Designing a minibinder for a PemK/MazF family toxin

The target is a PemK/MazF family toxin of a type II toxin-antitoxin system from Actinomycetes.

Target sequence: MISNPVIHGGVYLVKDSAITLPPNDERQVHDERRPVVVLSGPNTNSFAGWRTVLVAPVSSSTSLKTGYCVKISAGEGGLPKKCWVRVLAVQPLLKSDLEDRLGVLPGDRLEEIQARLFQYLGLPIEDLDEPDL

Starting binder: NEEEVAQALAALALAFEFLLQLNEGNERKVAEIQAAREEFHRKLAEAREDYERNRENMSEEEYDARRRQILEEALARLREILRQ

In silico complex, binder last:
Amino acid sequence: MISNPVIHGGVYLVKDSAITLPPNDERQVHDERRPVVVLSGPNTNSFAGWRTVLVAPVSSSTSLKTGYCVKISAGEGGLPKKCWVRVLAVQPLLKSDLEDRLGVLPGDRLEEIQARLFQYLGLPIEDLDEPDL
Amino acid sequence: NEEEVAQALAALALAFEFLLQLNEGNERKVAEIQAAREEFHRKLAEAREDYERNRENMSEEEYDARRRQILEEALARLREILRQ
């Protein structure tokens, strides 16, 4: 069954309590919900036998920002304000943890996130400077 | 520490998905990447089961070291596949 599949690059709300990275006591938690970006691909996202997705949380705070964070402009992905995707906080969530979808990130943002991930892992990518941690 | 290992493992799991899409149409590379992904997940599941079974005799540091080794082996295999 493929109705209501989880969308690669989709920006979803989740309960803040579902997020384990960054640790709760190190982030600004003033809302019950937090946006996340789904980074896992459509194959596993749509397969009912696979219960998890890989996400990165989105934050408007700069307190935990690293050079690996990807900036999102206001309006992209349905996000109302400038914010950052915390690429190094990539983590699994249950598909059932995902609530309302706010939008979908544009492809060039997703490519930027992919590049940061490959840099972090030391996988081959074209010449990019290593971001500061 | 455990959070850094968990982050790296999640990042690699995601990298497999990106690499499968980037190499779509190259049947040999796709098959090799899929085999590496299956081995990676199999070894991680085996490590978790062993740790849970031997909690009284296996330190958290030993478990973390084993998972780091699994990560490093998977990355080395991916680098070899991608150099072709």
């Amino acid at each position: 069954m493929i109705s209501n599949p989880v969308i690669h690059g989709g920006v979803y709300l989740v309960k803040d309590s579902a997020i384990t990275l960054p640790p709760n006591d190190e982030r600004q938690v003033h809302d019950e919900r937090r946006p996340v970006v789904v980074l896992s691909g459509p194959n596993t996202n749509s397969f009912a036998g696979w219960r998890t997705v890989l996400v990165a949380p989105v934050s408007s705070s700069t307190s935990l920002k690293t050079g690996y964070c990807v900036k999102i402009s206001a309006g992209e992905g349905g996000l109302p304000k400038k914010c950052w995707v915390r690429v190094l906080a990539v983590q699994p969530l249950l598909k059932s943890d995902l609530e309302d979808r706010l939008g979908v990130l544009p492809g060039d943002r997703l490519e930027e996130i992919q590049a940061r991930l490959f840099q972090y892992l030391g996988l081959p990518i074209e010449d990019l400077d290593e971001p500061d941690l | 520490n455990e959070e850094e290992v968990a982050q790296a493992l999640a990042a690699l799991a995601l990298a497999f998905e990106f690499l499968l899409q980037l190499n779509e149409g190259n049947e040999r590379k796709v098959a090799e990447i899929q085999a590496a992904r299956e081995e990676f997940h199999r070894k991680l599941a085996e490590a978790r089961e062993d740790y849970e079974r031997n909690r009284e005799n296996m330190s958290e540091e030993e478990y973390d070291a084993r998972r780091r080794q699994i990560l490093e082996e998977a990355l080395a295999r991916l680098r070899e596949i991608l150099r072709q």

All structures and effects on binding described here are computed, not measured.

1. In the starting design, our first parent, Leu14 and Leu19 of helix 1 rest on the target's Leu39, Leu54 and Leu117 and on its Phe118, respectively. In helix 3, Leu78 meets target Leu123 and Leu82 meets Pro124. Does predicted binding get worse or better with Leu14Ala, Leu19Met, Leu78Val and Leu82Phe? Worse, most likely. The variant cannot be placed reliably on the target. Alanine may leave a gap among the target's leucines, but any of these replacements could be responsible.

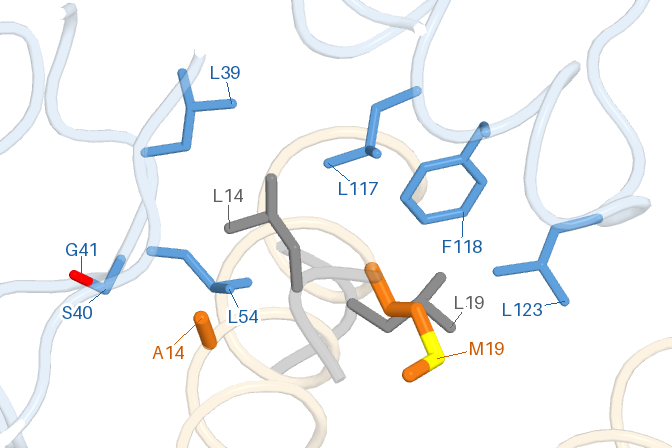
Leu14Ala and Leu19Met near target Leu39, Leu54, Leu117 and Phe118, with old side chains gray, new ones orange and target residues blue. Each close-up shows one of several predicted models, with close polar atoms joined by dashes; a bond that most other predictions lack is treated as absent in the text.

2. The binder's Glu3, early in helix 1, lies against target Leu21, and Leu14 sits in its leucine cluster. Is the Glu3Gly, Leu14Phe variant predicted to bind more tightly than the parent? No, more weakly. Its position on the target is uncertain. A rigid ring may fit poorly where leucine sat, or glycine may fray the start of the helix.

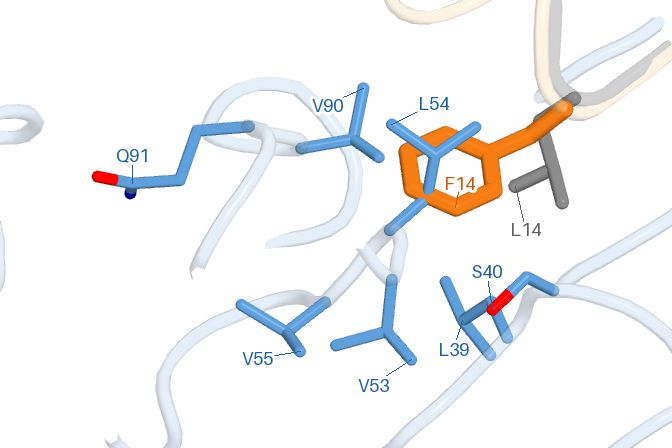
Leu14Phe overlaid on the parent's pose, near target Leu39, Leu54 and Val90.

3. Binder Leu22, in helix 1, touches target Gln114 and Phe118, while Leu82 covers Pro124. With Leu22Met and Leu82Ala, would the binder be expected to lose grip? Yes, its grip would loosen. No dependable complex emerges. Alanine may be too short to reach the proline, though the more flexible methionine could share the blame.

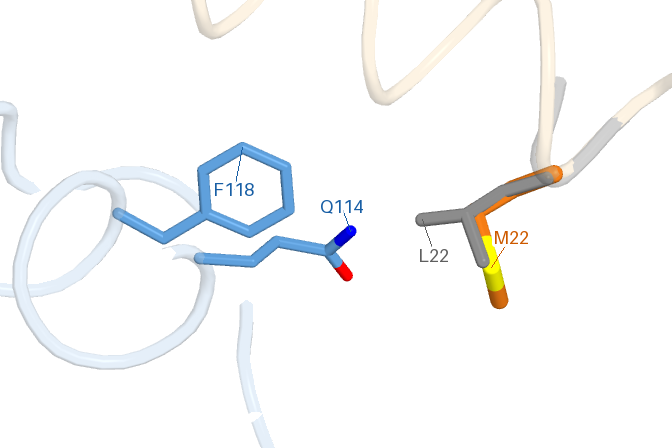
Leu22Met overlaid on the parent's pose, beside target Gln114 and Phe118.

4. Leu12, in the binder's helix 1, leans on target Leu121. Would Leu12Gly tighten or loosen the modelled grip? Loosen it. The model leaves the binding arrangement unresolved. Glycine removes a nonpolar side chain and favors a helix much less than leucine does, so the cost may lie in the binder's own fold as well as at the interface.

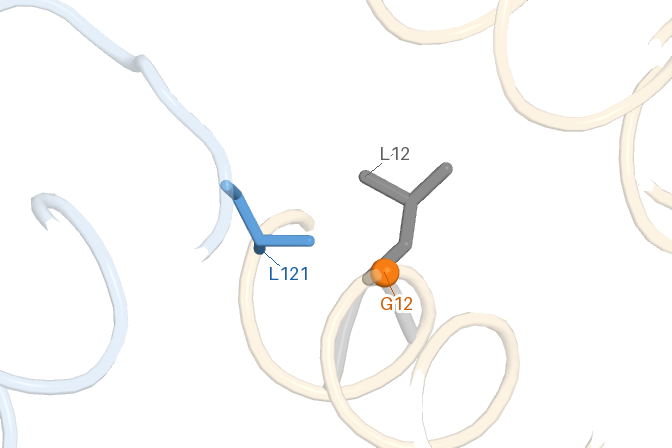
Leu12Gly overlaid on the parent's pose, beside target Leu121.

5. In helix 1, binder Ala8 grazes target Tyr120 and Leu121, and Ala11 nestles against those residues and Leu117. How would you describe the predicted impact of Ala8Glu with Ala11Gly? Negative, most likely. There is no trustworthy docking to inspect. A negative charge may be unwelcome beside this largely nonpolar patch, but its effect cannot be separated from the glycine's.

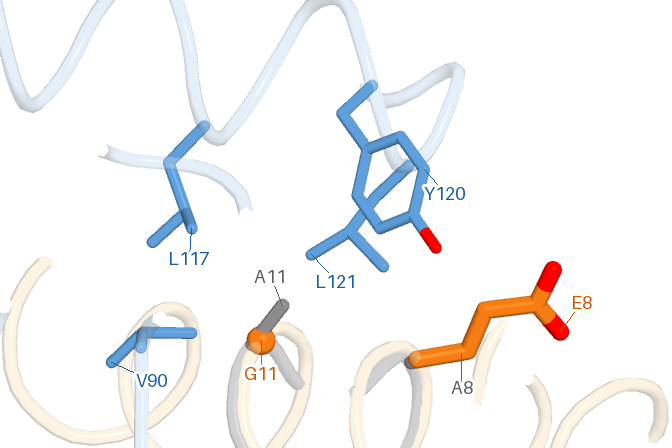
Ala8Glu and Ala11Gly overlaid on the parent's pose, near target Leu117, Tyr120 and Leu121.

6. Binder Glu3 touches target Leu21, and Phe18, in helix 1, lies against Gln114, Leu117 and Phe118 on a target helix. How do Glu3Val and Phe18Met change predicted binding? They boost it, and this variant becomes the parent. Met18 keeps the ring's partners, Val3 only brushes target Leu21, and binder Leu12 eases away from Leu121. Flexible methionine may settle against the helix more comfortably, but the contacts show no obvious gain and neither replacement can take sole credit.

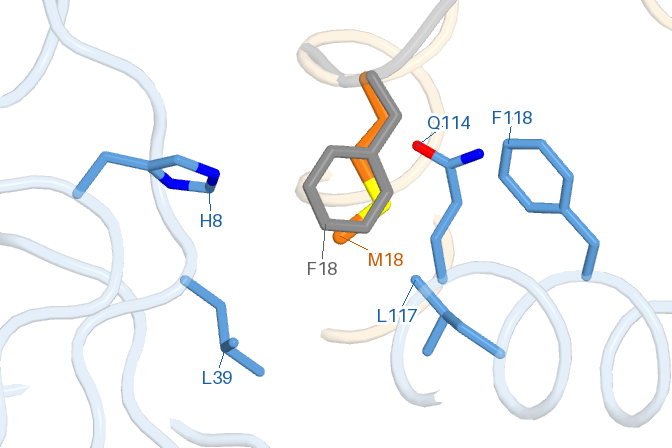
Phe18Met among target Gln114, Leu117 and Phe118.

7. Binder Ala11 sits against target Leu117, Tyr120 and Leu121, while Gln21, further along helix 1, just reaches target Pro42. Does predicted binding get worse or better with Ala11Gly and Gln21Asp? Much worse, most likely. The variant finds no convincing placement. Both glycine and aspartate are poor helix formers, so together they may unsettle helix 1.

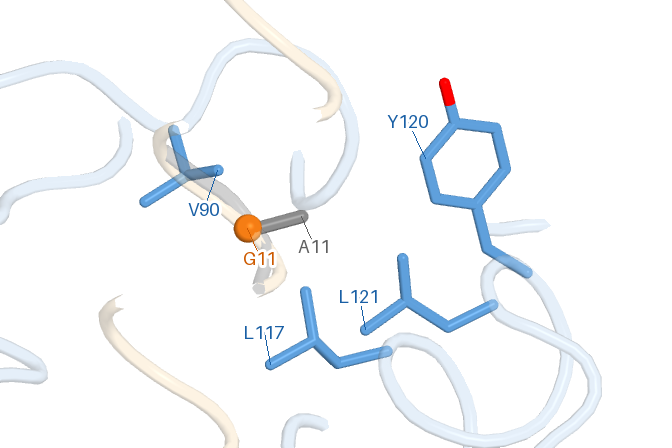
Ala11Gly overlaid on the parent's pose, near target Val90, Leu117, Tyr120 and Leu121.

8. Binder Ala8, Ala11 and Leu12 surround target Leu121, with only Ala11 in close contact. From helix 3, Arg79 hydrogen-bonds to the backbone of Leu121 and Gly122. Is a variant with Ala8Ser, Ala11Leu, Leu12Lys and Arg79Ile predicted to bind more tightly than the parent? No, far more weakly. How it would dock is unclear. Isoleucine's side chain cannot make arginine's hydrogen bonds and leucine may crowd position 11, though neither effect is isolated.

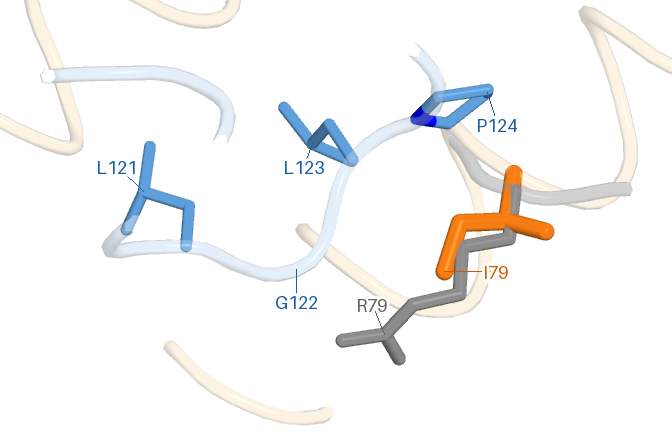
Arg79Ile overlaid on the parent's pose, near target Leu121, Gly122, Leu123 and Pro124.

9. Ala15, in the binder's helix 1, faces target Phe118, and Leu82 rests on Pro124. With Ala15Met and Leu82Trp, would the binder be expected to lose grip? Yes, its grip would loosen greatly. The complex is too uncertain to read contacts from. Both replacements add bulk where the surfaces already meet, and either might push them apart.

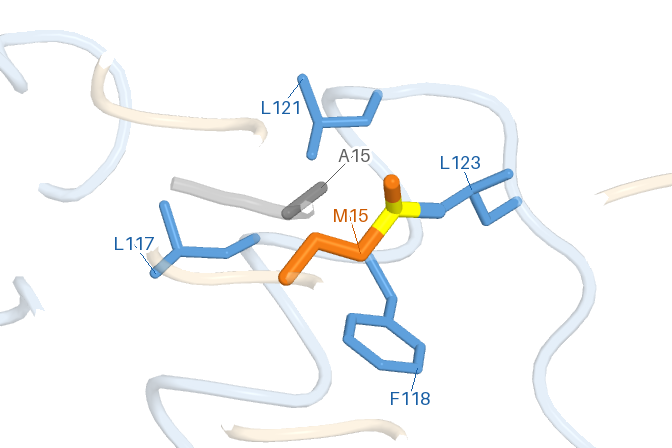
Ala15Met near target Leu117, Phe118, Leu121 and Leu123.

10. Glu17, in the binder's helix 1, hydrogen-bonds to target Thr44 and the backbone of Gly41. Would Glu17Arg tighten or loosen the modelled grip? Loosen it sharply. This replacement alone leaves the binder without a well-defined position. A carboxylate accepts hydrogen bonds, whereas the longer, positive arginine donates them, so this site probably needs an acceptor of the right reach.

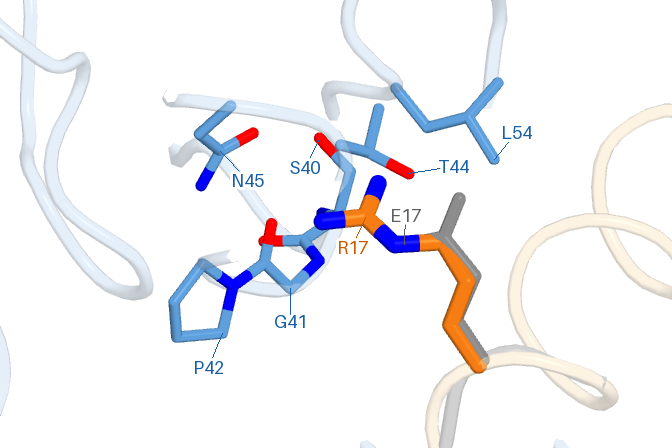
Glu17Arg overlaid on the parent's pose, near target Gly41, Pro42 and Thr44.

11. Along the binder's helix 1, Ala11 meets target Leu117, Tyr120 and Leu121, Ala13 skims Leu54, Glu17 bonds to Gly41 and Thr44, and Leu22 touches Phe118. How would you describe the predicted impact of Ala11Val, Ala13Asn, Glu17Gln and Leu22His? Strongly negative, most likely. No credible binding mode appears. Branched valine may be too wide for position 11 and neutral glutamine may be a weaker partner than glutamate, but the causes are entangled.

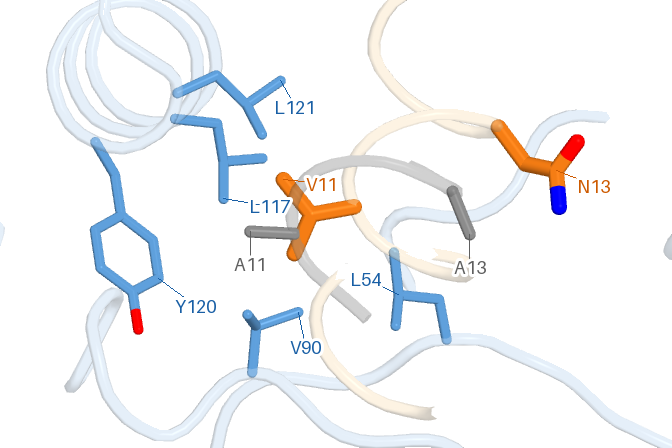
Ala11Val and Ala13Asn near target Leu54, Val90, Leu117 and Leu121.

12. Gln7, in the binder's helix 1, touches target Leu21 and hydrogen-bonds to the backbone of Leu88 in a loop. How does Gln7Asn change predicted binding? It boosts it greatly, and the variant becomes the parent. Asn7 lies against target Ala89 and bonds to the backbone of Val90 instead. Shorter by a methylene, asparagine probably presents its amide at a better distance from this loop and has less flexibility to lose on binding.

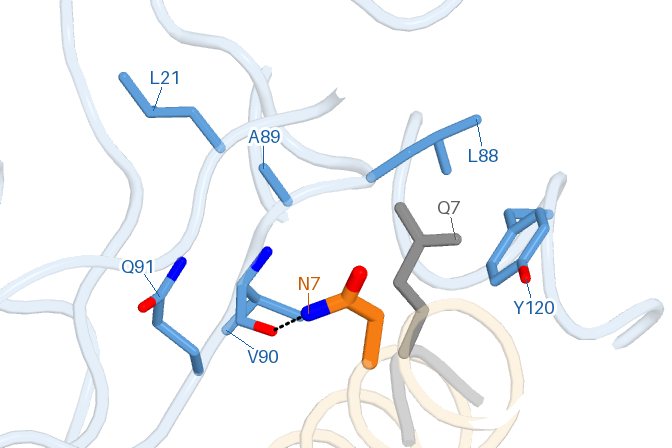
Gln7Asn beside target Leu21, Leu88, Ala89 and Val90.

13. Binder Asn7 now touches target Ala89 and bonds to the Val90 backbone. Does predicted binding get worse or better with Asn7Gly? Much worse, most likely. The model can no longer seat the binder with any assurance. Glycine has no side chain to pack or bond with, which suggests that the amide anchors this end of the helix.

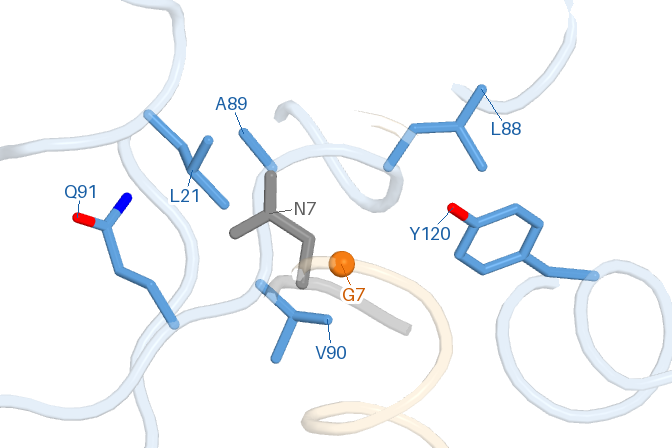
Asn7Gly near target Leu88, Ala89 and Val90.

14. Binder Asn7 holds target Ala89 and Val90, Met18 meets Gln114, Leu117 and Phe118, Leu22 touches Phe118, and Leu78 touches Leu123. Is a variant with Asn7Arg, Met18Arg, Leu22Lys and Leu78Asn predicted to bind more tightly than the parent? No, far more weakly. Arg7 touches target Pro22 and Ala89 but lacks the Val90 bond. Arg18 gains a salt bridge to Glu111 and a hydrogen bond to Gln114, keeping Gln114 and Phe118 contact but losing Leu117. Lys22 only grazes Glu126, Asn78 scarcely reaches Leu123, and binder Ala11 parts from Leu117. The new polar links apparently cannot repay the lost backbone bond and nonpolar packing.

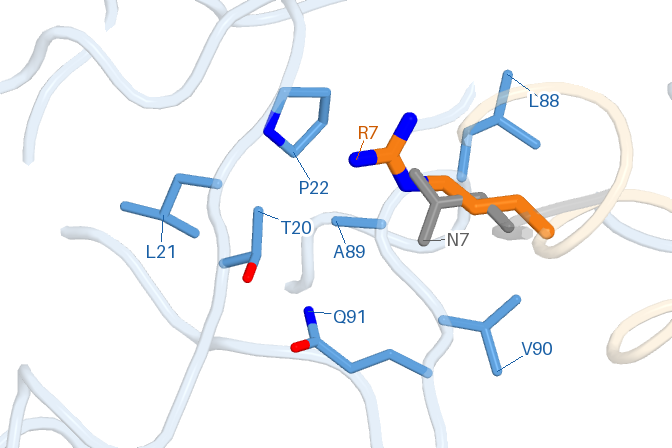
Asn7Arg near target Leu21, Pro22, Ala89 and Val90.

15. Ala10, in the binder's helix 1, sits against target Val90. How would Ala10Gln affect the modelled grip, tightening or loosening it? It would loosen it greatly. The binder's placement becomes doubtful. With no other replacement involved, the simplest inference is that a long side chain has no room so close to Val90.

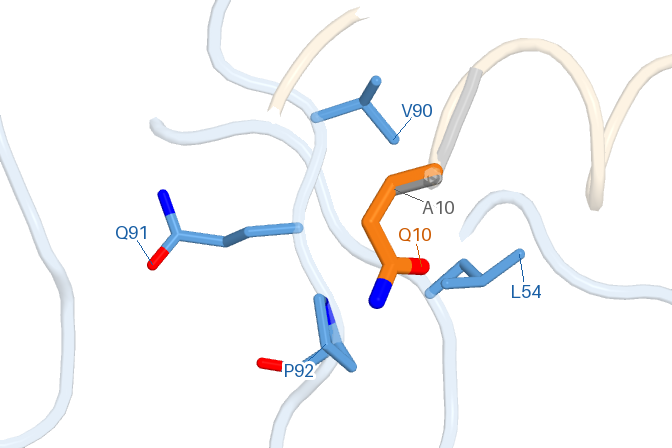
Ala10Gln overlaid on the parent's pose, near target Leu54, Val90, Gln91 and Pro92.

16. Binder Leu14 fits among target Leu39, Leu54 and Leu117, and Arg79 bonds to the backbone of Leu121 and Gly122. Would Leu14Val with Arg79Leu tighten or loosen the predicted grip? Loosen it, by a wide margin. The binder docks differently, with Val14 against target Leu88, Val90, Leu117, Tyr120 and Leu121, and Leu79 against Pro92, Leu93 and Leu94. Shortening position 14 and removing arginine's hydrogen bonds may undo what held the earlier orientation, and the new nonpolar contacts do not compensate.

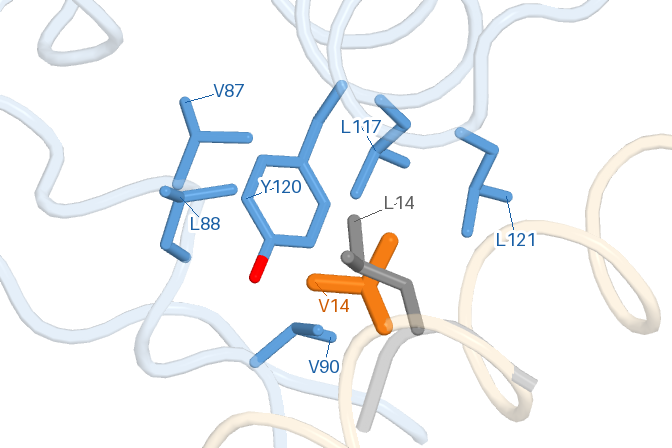
Leu14Val near target Leu88, Val90, Leu117, Tyr120 and Leu121, with the parent overlaid on the variant's pose.

17. Binder Leu14 and Met18 share target Leu117, with Leu14 also touching Leu39 and Leu54, and Met18 also touching Gln114 and Phe118. How would you describe the predicted impact of Leu14Trp with Met18Ser? Strongly negative, most likely. The modelled arrangement is unreliable. Tryptophan may overfill the leucine cluster, while small, polar serine may leave the neighboring surface uncovered.

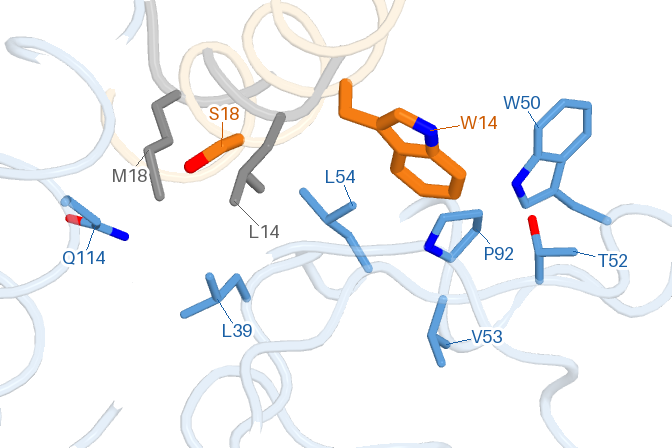
Leu14Trp and Met18Ser near target Leu39, Leu54 and Gln114.

18. Binder Ala8 grazes target Tyr120 and Leu121, Ala10 meets Val90, and Ala11 meets Leu117, Tyr120 and Leu121. Tyr51, in helix 2, has no lasting target contact. How do Ala8Lys, Ala10Ser, Ala11Gly and Tyr51Phe change predicted binding? They boost it, and all are kept. Lys8 lies along Tyr120 and Leu121, Ser10 retains Val90, Gly11 only brushes Val90, Leu117 and Leu121, and Phe51 stays clear of the target. Binder Asn7 gains contact with Leu88, while Leu75 loses Leu121. Lysine's hydrocarbon stem may supply packing that glycine gives up, but no replacement is isolated. Since Ala11Gly also appeared in rounds 5 and 7, its effect may depend on its companions.

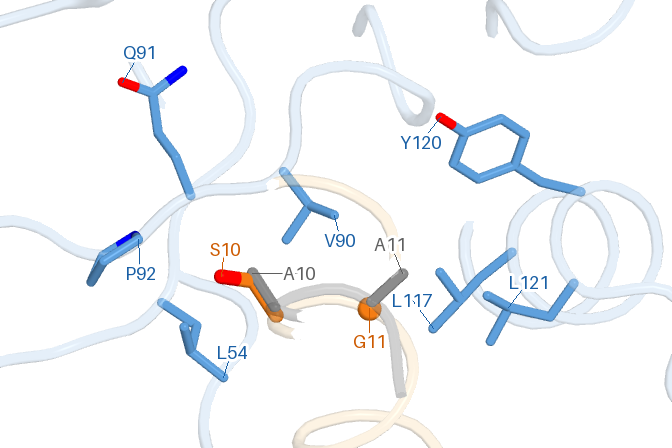
Ala10Ser and Ala11Gly near target Val90, Leu117, Tyr120 and Leu121.

The round 18 variant is the best overall, with a confidently modelled interface and far better predicted binding than the start. It carries Glu3Val, Gln7Asn, Ala8Lys, Ala10Ser, Ala11Gly, Phe18Met and Tyr51Phe.

Final binder: NEVEVANKLSGLALAFEMLLQLNEGNERKVAEIQAAREEFHRKLAEAREDFERNRENMSEEEYDARRRQILEEALARLREILRQ

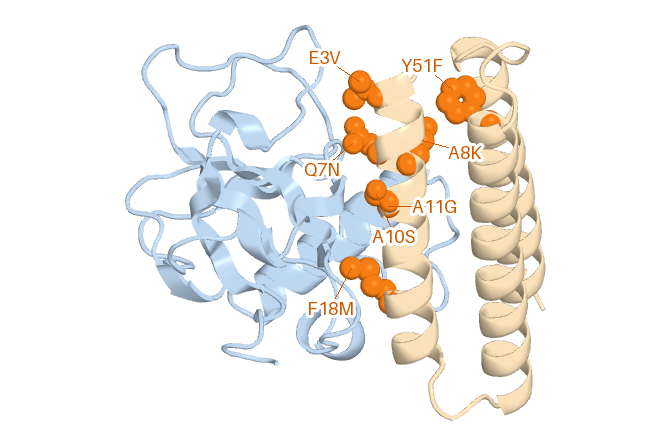
The final complex, with the target pale blue, the binder pale orange and side chains that differ from the start shown as orange spheres.

The predictions favor a helix that covers the target's nonpolar surface and is pinned by hydrogen bonds. The clearest evidence, from lone replacements, supports a short amide at binder position 7 for the target's Val90 backbone, glutamate at 17 for Gly41 and Thr44, and a small residue at 10 against Val90. The mixed rounds suggest keeping leucine at 14 for target Leu39, Leu54 and Leu117, methionine at 18 and leucines at 19 and 22 around Phe118, small residues at 11 and 15, and lysine at 8 along Tyr120 and Leu121. In helix 3, the favored design retains leucines at 75, 78 and 82 for target Leu123 and Pro124, and arginine at 79 for the Leu121 and Gly122 backbone.

The predictions disfavor glycine at binder positions 7 and 12, a long side chain at 10 and charge reversal at 17. Less directly, they also count against resizing Leu14, adding bulk at 11 or 15, and trading nonpolar packing for charged contacts.